Target, a bacterial DUF2470 domain-containing protein: MKIISSKTSERVCKHMNKDHIESVHKYLRHYGKISKFKEAYLEEISSQFMRIKYDGKYKIINFKNEISEEEIHETLVSMIREIE

Starting nanobody (VHH): QVQLVESGGGLVQPGGSLRLSCAASGSTSIYKIQGWYRQAPGKQRELVAHILRSGSTHYADSVKGRFTISRDNAKNTVYLQMNSLKPEDTAVYYCNEESFPSASSFFPIFKVKTSWGQGTQVTVSS

Structure prediction before any mutation:
């Protein structure tokens, strides 16, 4: 069982929301199937999913496989490459 | 500096098979995503397949079930087995490698070193 600590989740979400909000929006649109929203932010990343808050609602996006902390970077990058 | 060299392209009839190889040399990190892209005349370069350090794979819908990406870490080589080839697969195929800092240097995301090969032509025609 792989575990991503709450501290790591907070750091990842803060970074993504601050510096890569356009990627968060892409995750929500492509994987979450939500094309219309005013605001969206990455709220949590776990070993199994990411959770995005948008317009007072939440969307869970499952990863293809359980991931470890060292796999977070490649997972997030690969998901963008797979859209483009 | 990473250098990537593709080989195995060529002319093949519809329904045929080819195996592409991508040999890497230079400073190769284990923290990387390795992939194959292709570009047909007049089209944008598109992702065909990639493989993550974890072993997780992804394939474009147009090639799923026909193409298989694999790698041999001892040889620093990535392969693309292409079966049931169609004229629509005609393109220049490029391998690439996107390396990251170590896992402890997660931030910032999308700071990757991207390396591309020179490409190998695949032509599917009768």
């Amino acid at each position: 069982m792989k575990i991503i600590s709450s501290k790591t989740s907070e750091r990842v979400c803060k970074h993504m929301n601050k510096d890569h909000i356009e990627s968060v929006h892409k995750y929500l649109r492509h994987y979450g199937k939500i094309s219309k929203f005013k605001e969206a932010y990455l709220e949590e990343i776990s070993s199994q999913f990411m959770r995005i808050k948008y317009d007072g609602k939440y969307k869970i996006i499952n990863f293809k496989n359980e991931i470890s902390e060292e796999e977070i970077h490649e997972t997030l990058v690969s998901m963008i490459r797979e859209i483009e | 500096q990473v250098q990537l060299v593709e080989s195995g392209g060529g002319l093949v009839q519809p329904g045929g098979s080819l195996r592409l190889s991508c040999a890497a040399s230079g400073s190769t990190s284990i923290y990387k995503i390795q992939g194959w892209y292709r570009q047909a005349p007049g089209k944008q370069r598109e992702l065909v397949a990639h493989i993550l350090r974890s072993g997780s794979t992804h394939y474009a819908d147009s090639v799923k079930g026909r193409f298989t990406i694999s790698r041999d870490n001892a040889k620093n080589t990535v392969y693309l087995q292409m079966n049931s080839l169609k004229p629509e697969d005609t393109a220049v195929y490029y391998c690439n490698e996107e390396s990251f800092p170590s896992a402890s240097s997660f931030f910032p995301i999308f700071k990757v070193k991207t390396s591309w090969g020179q490409g190998t032509q695949v032509t599917v025609s009768s």

The site was largely helical and centred on target residues E70 to E82, where charged side chains surrounded the nonpolar V77. From the binder's CDR1, I33 lay against target E74, V77 and S78. In CDR2, H50 hydrogen-bonded to target E82, and R53 and S54 to target E74. From CDR3, E98 formed a salt bridge with target R81, F100 covered target H73, E74 and V77, and the loop's hydrophobic tip reached target V12, H15, M16 and H20.

Residues are numbered sequentially along each chain, not by an antibody scheme. Nothing was measured experimentally: all structures were computed, and each outcome reflects how the predicted interface was rated. Each round was built on and compared with the best design so far, the incumbent.

## Round 1: positions 98 and 109

With the CDR3 swaps E98->R and I109->L, the variant scored far below the starting design, which was kept. Binder E98 had paired with target R81, while I109 had nestled among target M16, H20, H73, L76 and V77. The variant could not be placed reliably on the target. Setting one arginine opposite another seemed a likelier cause than the conservative leucine, although the two swaps were not separated.

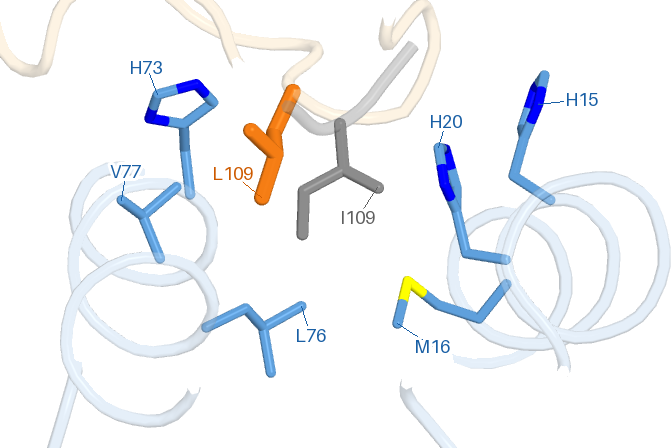
The I109->L swap beside target H15, M16, H20, H73, L76 and V77, with the old side chain in gray, the new one in orange and target residues in blue. In every panel, a dashed line is a polar contact in that particular model; the description keeps to bonds found in a majority of the models.

## Round 2: positions 56, 98 and 110

Combining S56->T, E98->D and F110->N reduced predicted binding, and none was retained. Binder T56 kept the hydrogen bond to target N65, and D98 kept the salt bridge to target R81 but no longer packed against it. Binder N110 only grazed target H20, whereas phenylalanine had also covered S23, V77 and I80. Binder S54 lost its hydrogen bonds to target E74 as well. Any of these losses could have outweighed new contacts with target K64.

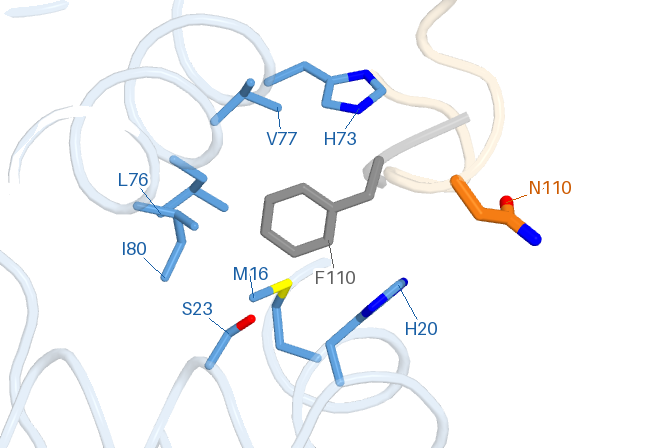
The F110->N swap with target M16, H20, S23, H73, L76, V77 and I80.

## Round 3: positions 53 and 58

The CDR2 pair R53->S and H58->Y ranked higher and gave a new incumbent. Binder S53 preserved the backbone hydrogen bond to target E74 and added another, as suits a hydroxyl beside a carboxylate, although S54 gave up its own bonds to E74. Binder Y58 rested against target E82, as histidine had. Elsewhere, binder Y31, L47 and F110 gained packing with target E70, R81 and M16, respectively. The benefit may have come from this broader adjustment, and neither swap could be credited alone.

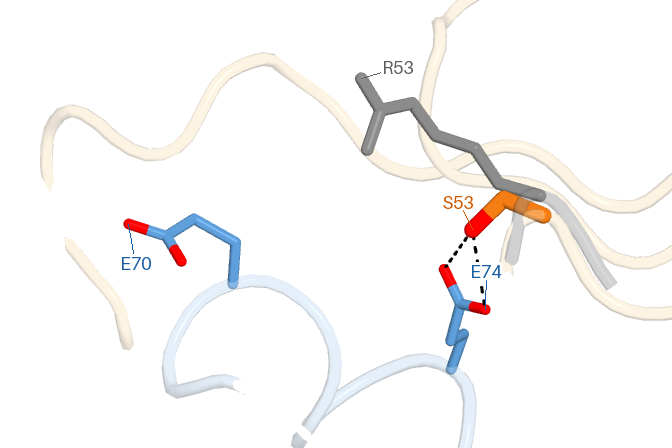
The R53->S swap with target E70 and E74.

## Round 4: positions 50 and 109

Predicted binding was sharply reduced by H50->S with I109->Q, so the incumbent stood. Binder H50 had packed against target S78 and E82 and hydrogen-bonded to the latter, and I109 now lay against target H73 in the incumbent. Neither replacement held a lasting contact, and binder F110 came away from target H20 and V77. Serine was plausibly too short to span the gap that histidine had filled, though the glutamine may have contributed.

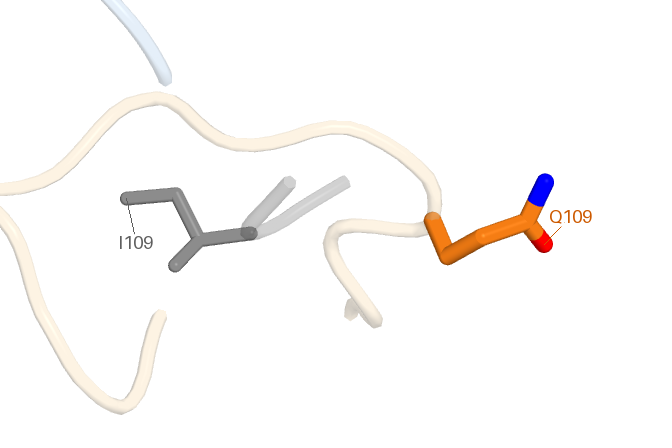
The I109->Q swap, with the old binder superposed on the new pose and no target residue near enough to draw.

## Round 5: positions 53, 58 and 100

A variant carrying S53->D, Y58->V and F100->K ranked far lower and was discarded. It yielded no dependable pose, leaving only the old contacts to interpret. Aspartate would put negative charge beside target E74, valine would remove the ring lying on target E82, and lysine would bring a charge to the packing surface around target V77. Each was a possible liability.

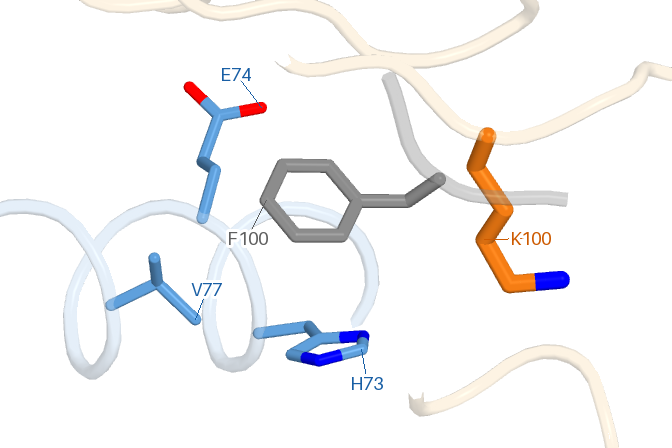
The F100->K swap, with the variant superposed on the earlier design's pose, beside target H73, E74 and V77.

## Round 6: positions 52 and 100

Enlarging two side chains through L52->F and F100->W left the design scoring far below the incumbent, and both were dropped. Binder L52 had fitted against target E74 and S78, and F100 against H73, E74 and V77 on the same target helix. No trustworthy arrangement of the complex emerged, suggesting that at least one position lacked room for more bulk.

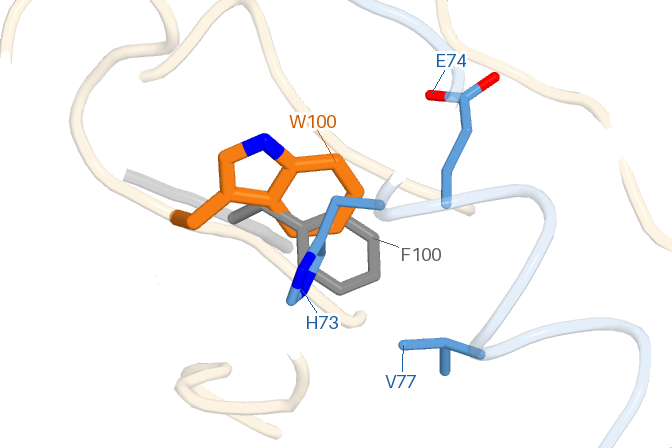
The F100->W swap with target H73, E74 and V77.

## Round 7: positions 107 and 110

After F107->I and F110->I, predicted binding was essentially unchanged, and the incumbent remained. Binder I107 kept target V12 but lost H15, while I110 kept target H20 but lost M16 and V77. Since this packing was shed at little cost, aromatic rings appeared unnecessary at these CDR3 positions.

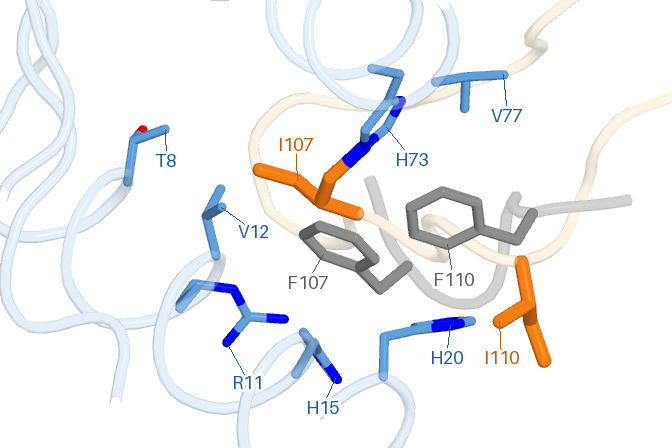
The F110->I and F107->I swaps with target T8, R11, V12, H15, H20, H73 and V77.

## Round 8: positions 50, 109 and 112

The amide swaps H50->N, I109->N and V112->Q together ranked far lower and were not adopted. Binder N50 merely brushed target R81, having lost histidine's hold on target S78 and E82. Binder N109 made no stable contact, and Q112, like the valine before it, touched the target only lightly. The loss of H50 again offered an explanation, but as in round 4 it coincided with a polar residue at 109.

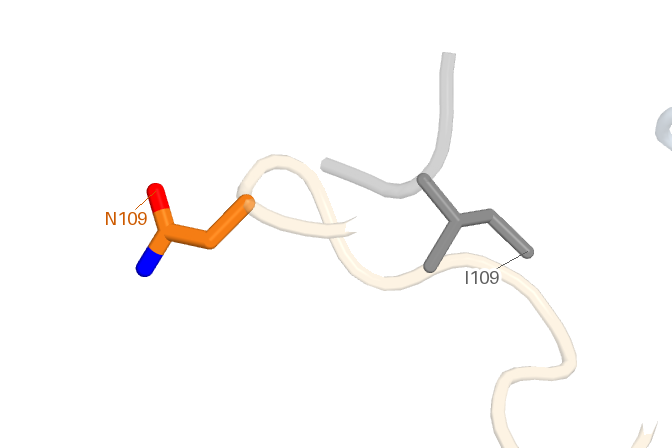
The I109->N swap, with the old binder overlaid on the new pose and no target residue within drawing range.

## Round 9: positions 32 and 112

With K32->L and V112->Y, the design scored far below the incumbent and was set aside. Binder residue 32 skimmed target E74 both before and after, while Y112 gained packing against target V77. Binder I33, Y37 and H50 picked up contacts with target R81, and L47 lost target E82. These changes, mostly gains, did not explain the large drop.

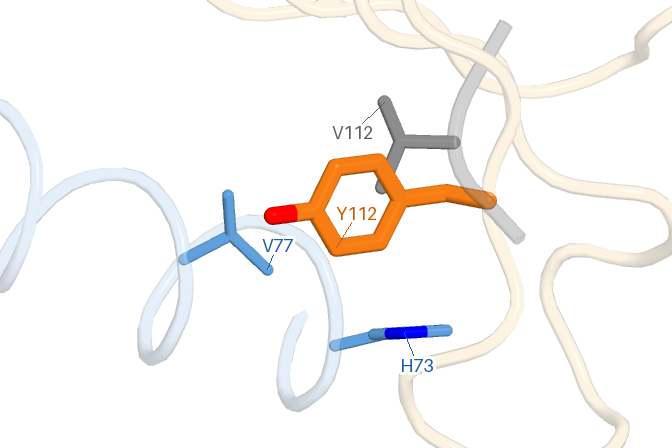
The V112->Y swap with target H73 and V77.

## Round 10: positions 106 and 109

The pair F106->L and I109->T ranked about level with the incumbent, which stayed. Binder L106 retained only a light touch near target V12. Binder T109 lost isoleucine's packing and backbone hydrogen bond to target H73, while P108 gained a backbone bond to target H15. The loop apparently could adjust to a small polar residue at 109, which pointed more toward H50 as the cause in rounds 4 and 8.

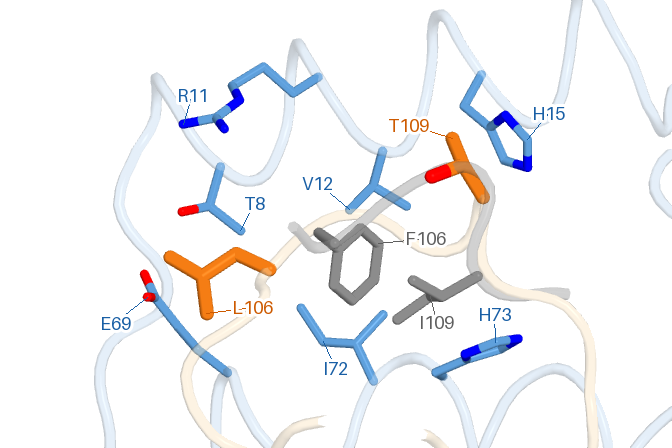
The I109->T and F106->L swaps with target T8, R11, V12, H15, E69, I72 and H73.

## Round 11: positions 53 and 56

Introducing S53->G and S56->G in CDR2 reduced predicted binding, so both serines were kept. Binder G53 lost the hydrogen bonds to target E74, and G56 lost the one to target N65. Binder S54 regained bonds to E74 and packed against target E71, without making up the difference. The missing hydroxyls, or the greater flexibility of glycine, could have accounted for the decline.

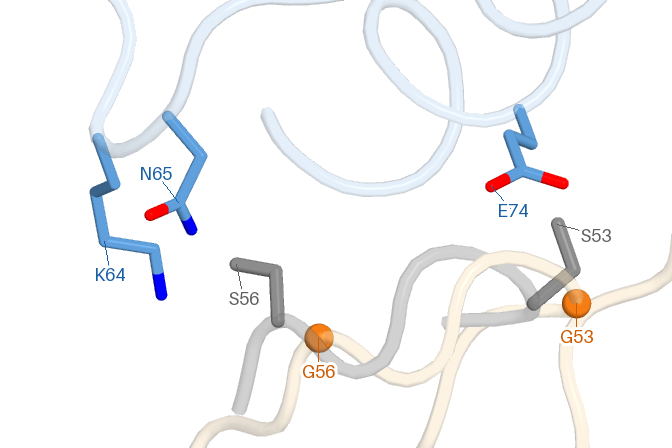
The S53->G and S56->G swaps with target K64, N65 and E74.

## Round 12: positions 106 and 108

The variant with F106->T and P108->A scored about the same as the incumbent and did not replace it. Binder T106 let go of target V12, and residue 108 traded a glancing contact with target H15 for one with H73. Together with round 10, this suggested that packing from position 106 contributed little.

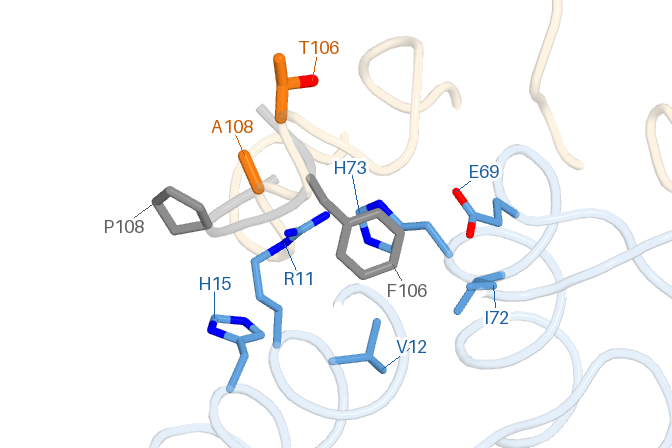
The F106->T and P108->A swaps with target R11, V12, H15, E69, I72 and H73.

## Round 13: positions 31, 100 and 110

Predicted binding hardly moved with Y31->H, F100->L and F110->Q, and the incumbent was retained. Binder H31 still met target E70, and L100 covered target H73, E74 and V77 as phenylalanine had, so an aliphatic side chain seemed sufficient there. Binder Q110 had no persistent contact. Its apparent tolerance made the loss of F110 less convincing as the sole explanation for round 2.

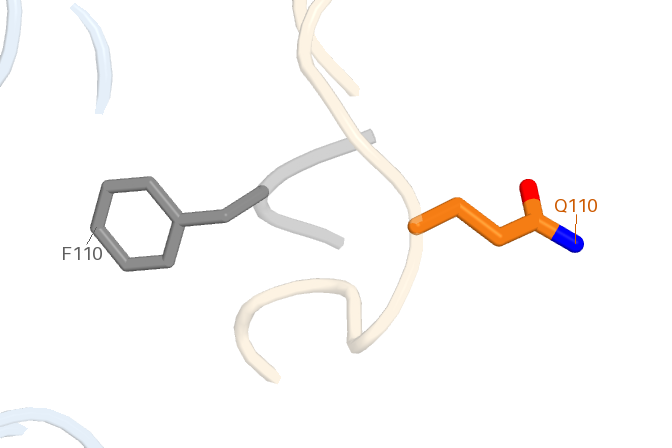
The F110->Q swap, with the old binder superposed on the new pose and no target residue close enough to show.

## Round 14: positions 31, 100 and 106

Together, Y31->R, F100->I and F106->P scored above the incumbent, and all three were carried forward. Binder R31 kept the packing against target E70 and added a salt bridge to E74. Binder I100 preserved the contacts with target H73, E74 and V77, while P106 left target V12. In CDR2, S54 gained contacts with target E71 and E74 as S53 lost one hydrogen bond. A positive charge at this acidic patch was a plausible source of the gain, but it was not tested alone.

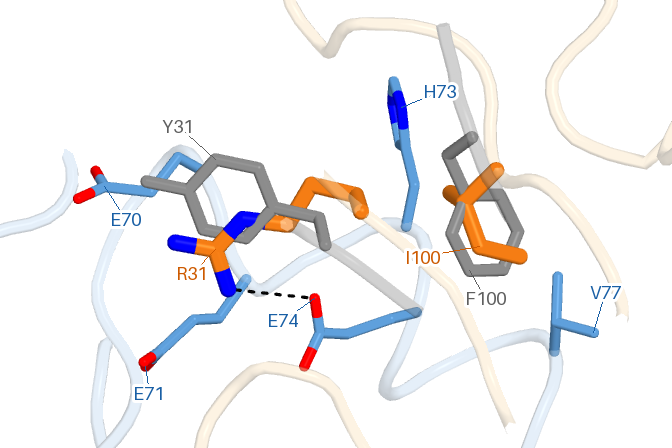
The F100->I and Y31->R swaps with target E70, E71, H73, E74 and V77.

## Round 15: positions 31, 102 and 107

The combination of R31->K, S102->H and F107->R ranked lower and was rejected. Binder K31 still lay against target E70 but formed no salt bridge with E74, and binder S53 lost its backbone bond to that glutamate. Binder positions 102 and 107 had little or no contact in either design. Charge alone may therefore have been insufficient at 31, with arginine's longer, forked side chain better able to reach E74, although the other swaps could have affected CDR3.

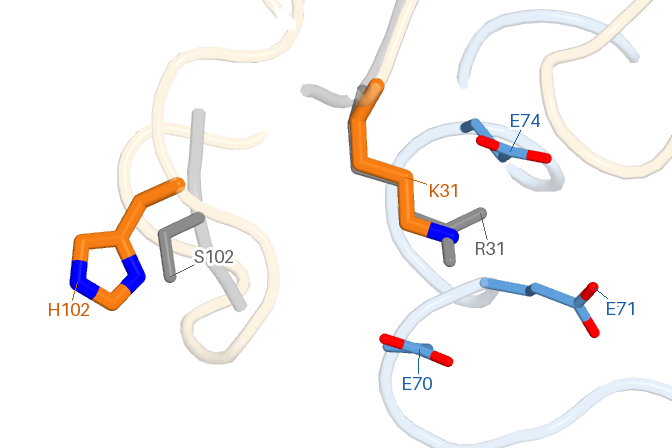
The R31->K and S102->H swaps with target E70, E71 and E74.

## Round 16: positions 100, 101 and 109

Making I100->L, P101->I and I109->V left predicted binding about the same, and the incumbent held. Binder L100 kept target H73 and E74 but not V77, and I101 grazed H73 as proline had. Binder V109 lost its hold on target H15 and H73, and F110 slipped off target V77. These CDR3 positions again seemed able to give up some packing without a clear penalty.

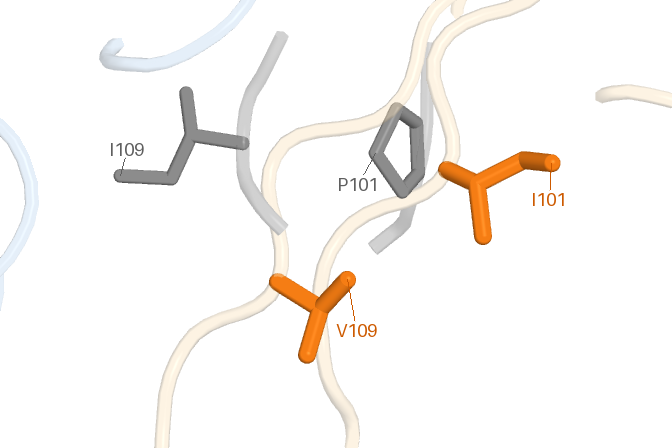
The I109->V and P101->I swaps, with the old binder overlaid on the new pose and no target residue near enough to draw.

## Final design and target preferences

The best design came from round 14 and ranked far higher than the start, with a confidently predicted interface. It carried Y31->R, R53->S, H58->Y, F100->I and F106->P.

Final sequence: QVQLVESGGGLVQPGGSLRLSCAASGSTSIRKIQGWYRQAPGKQRELVAHILSSGSTYYADSVKGRFTISRDNAKNTVYLQMNSLKPEDTAVYYCNEESIPSASSPFPIFKVKTSWGQGTQVTVSS

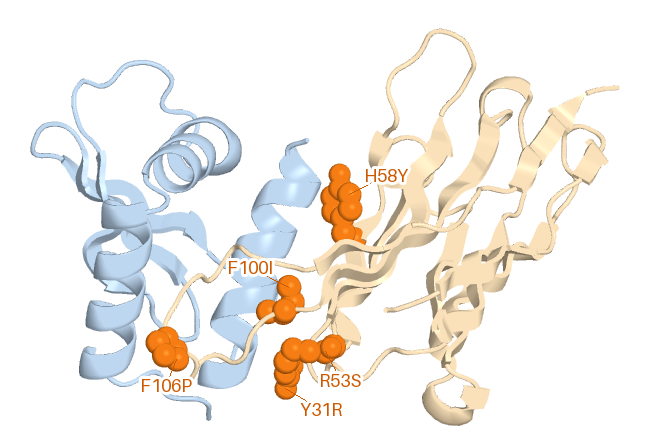
The whole final complex, with the target in pale blue, the binder in pale orange and side chains that differ from the start as orange spheres.

The predictions favored a binder that matched the target helix from E70 to E82, although grouped swaps made each positional preference an inference. At the acidic end, they favored arginine at binder position 31 to pair with target E74, supported by hydrogen bonds from binder S53 and S54. In the middle, they favored moderately sized hydrophobic side chains: binder I33, L52 and isoleucine or leucine at 100, across target H73, E74, V77 and S78. At the far end, they favored binder H50 and Y58 against target E82, and E98 opposite target R81. The CDR3 tip, from 106 to 110, accepted several smaller or polar residues despite its extensive starting contacts.

The changes to avoid, each seen only in combination with others, were charge reversal or shortening at binder position 98, replacement of H50 by smaller polar residues, extra bulk at 52 or 100, lysine at 31 or 100, aspartate at 53 and glycines in CDR2. Both variants that replaced V112 also ranked far lower, so the predictions favored leaving that valine in place, though the reason remained unclear.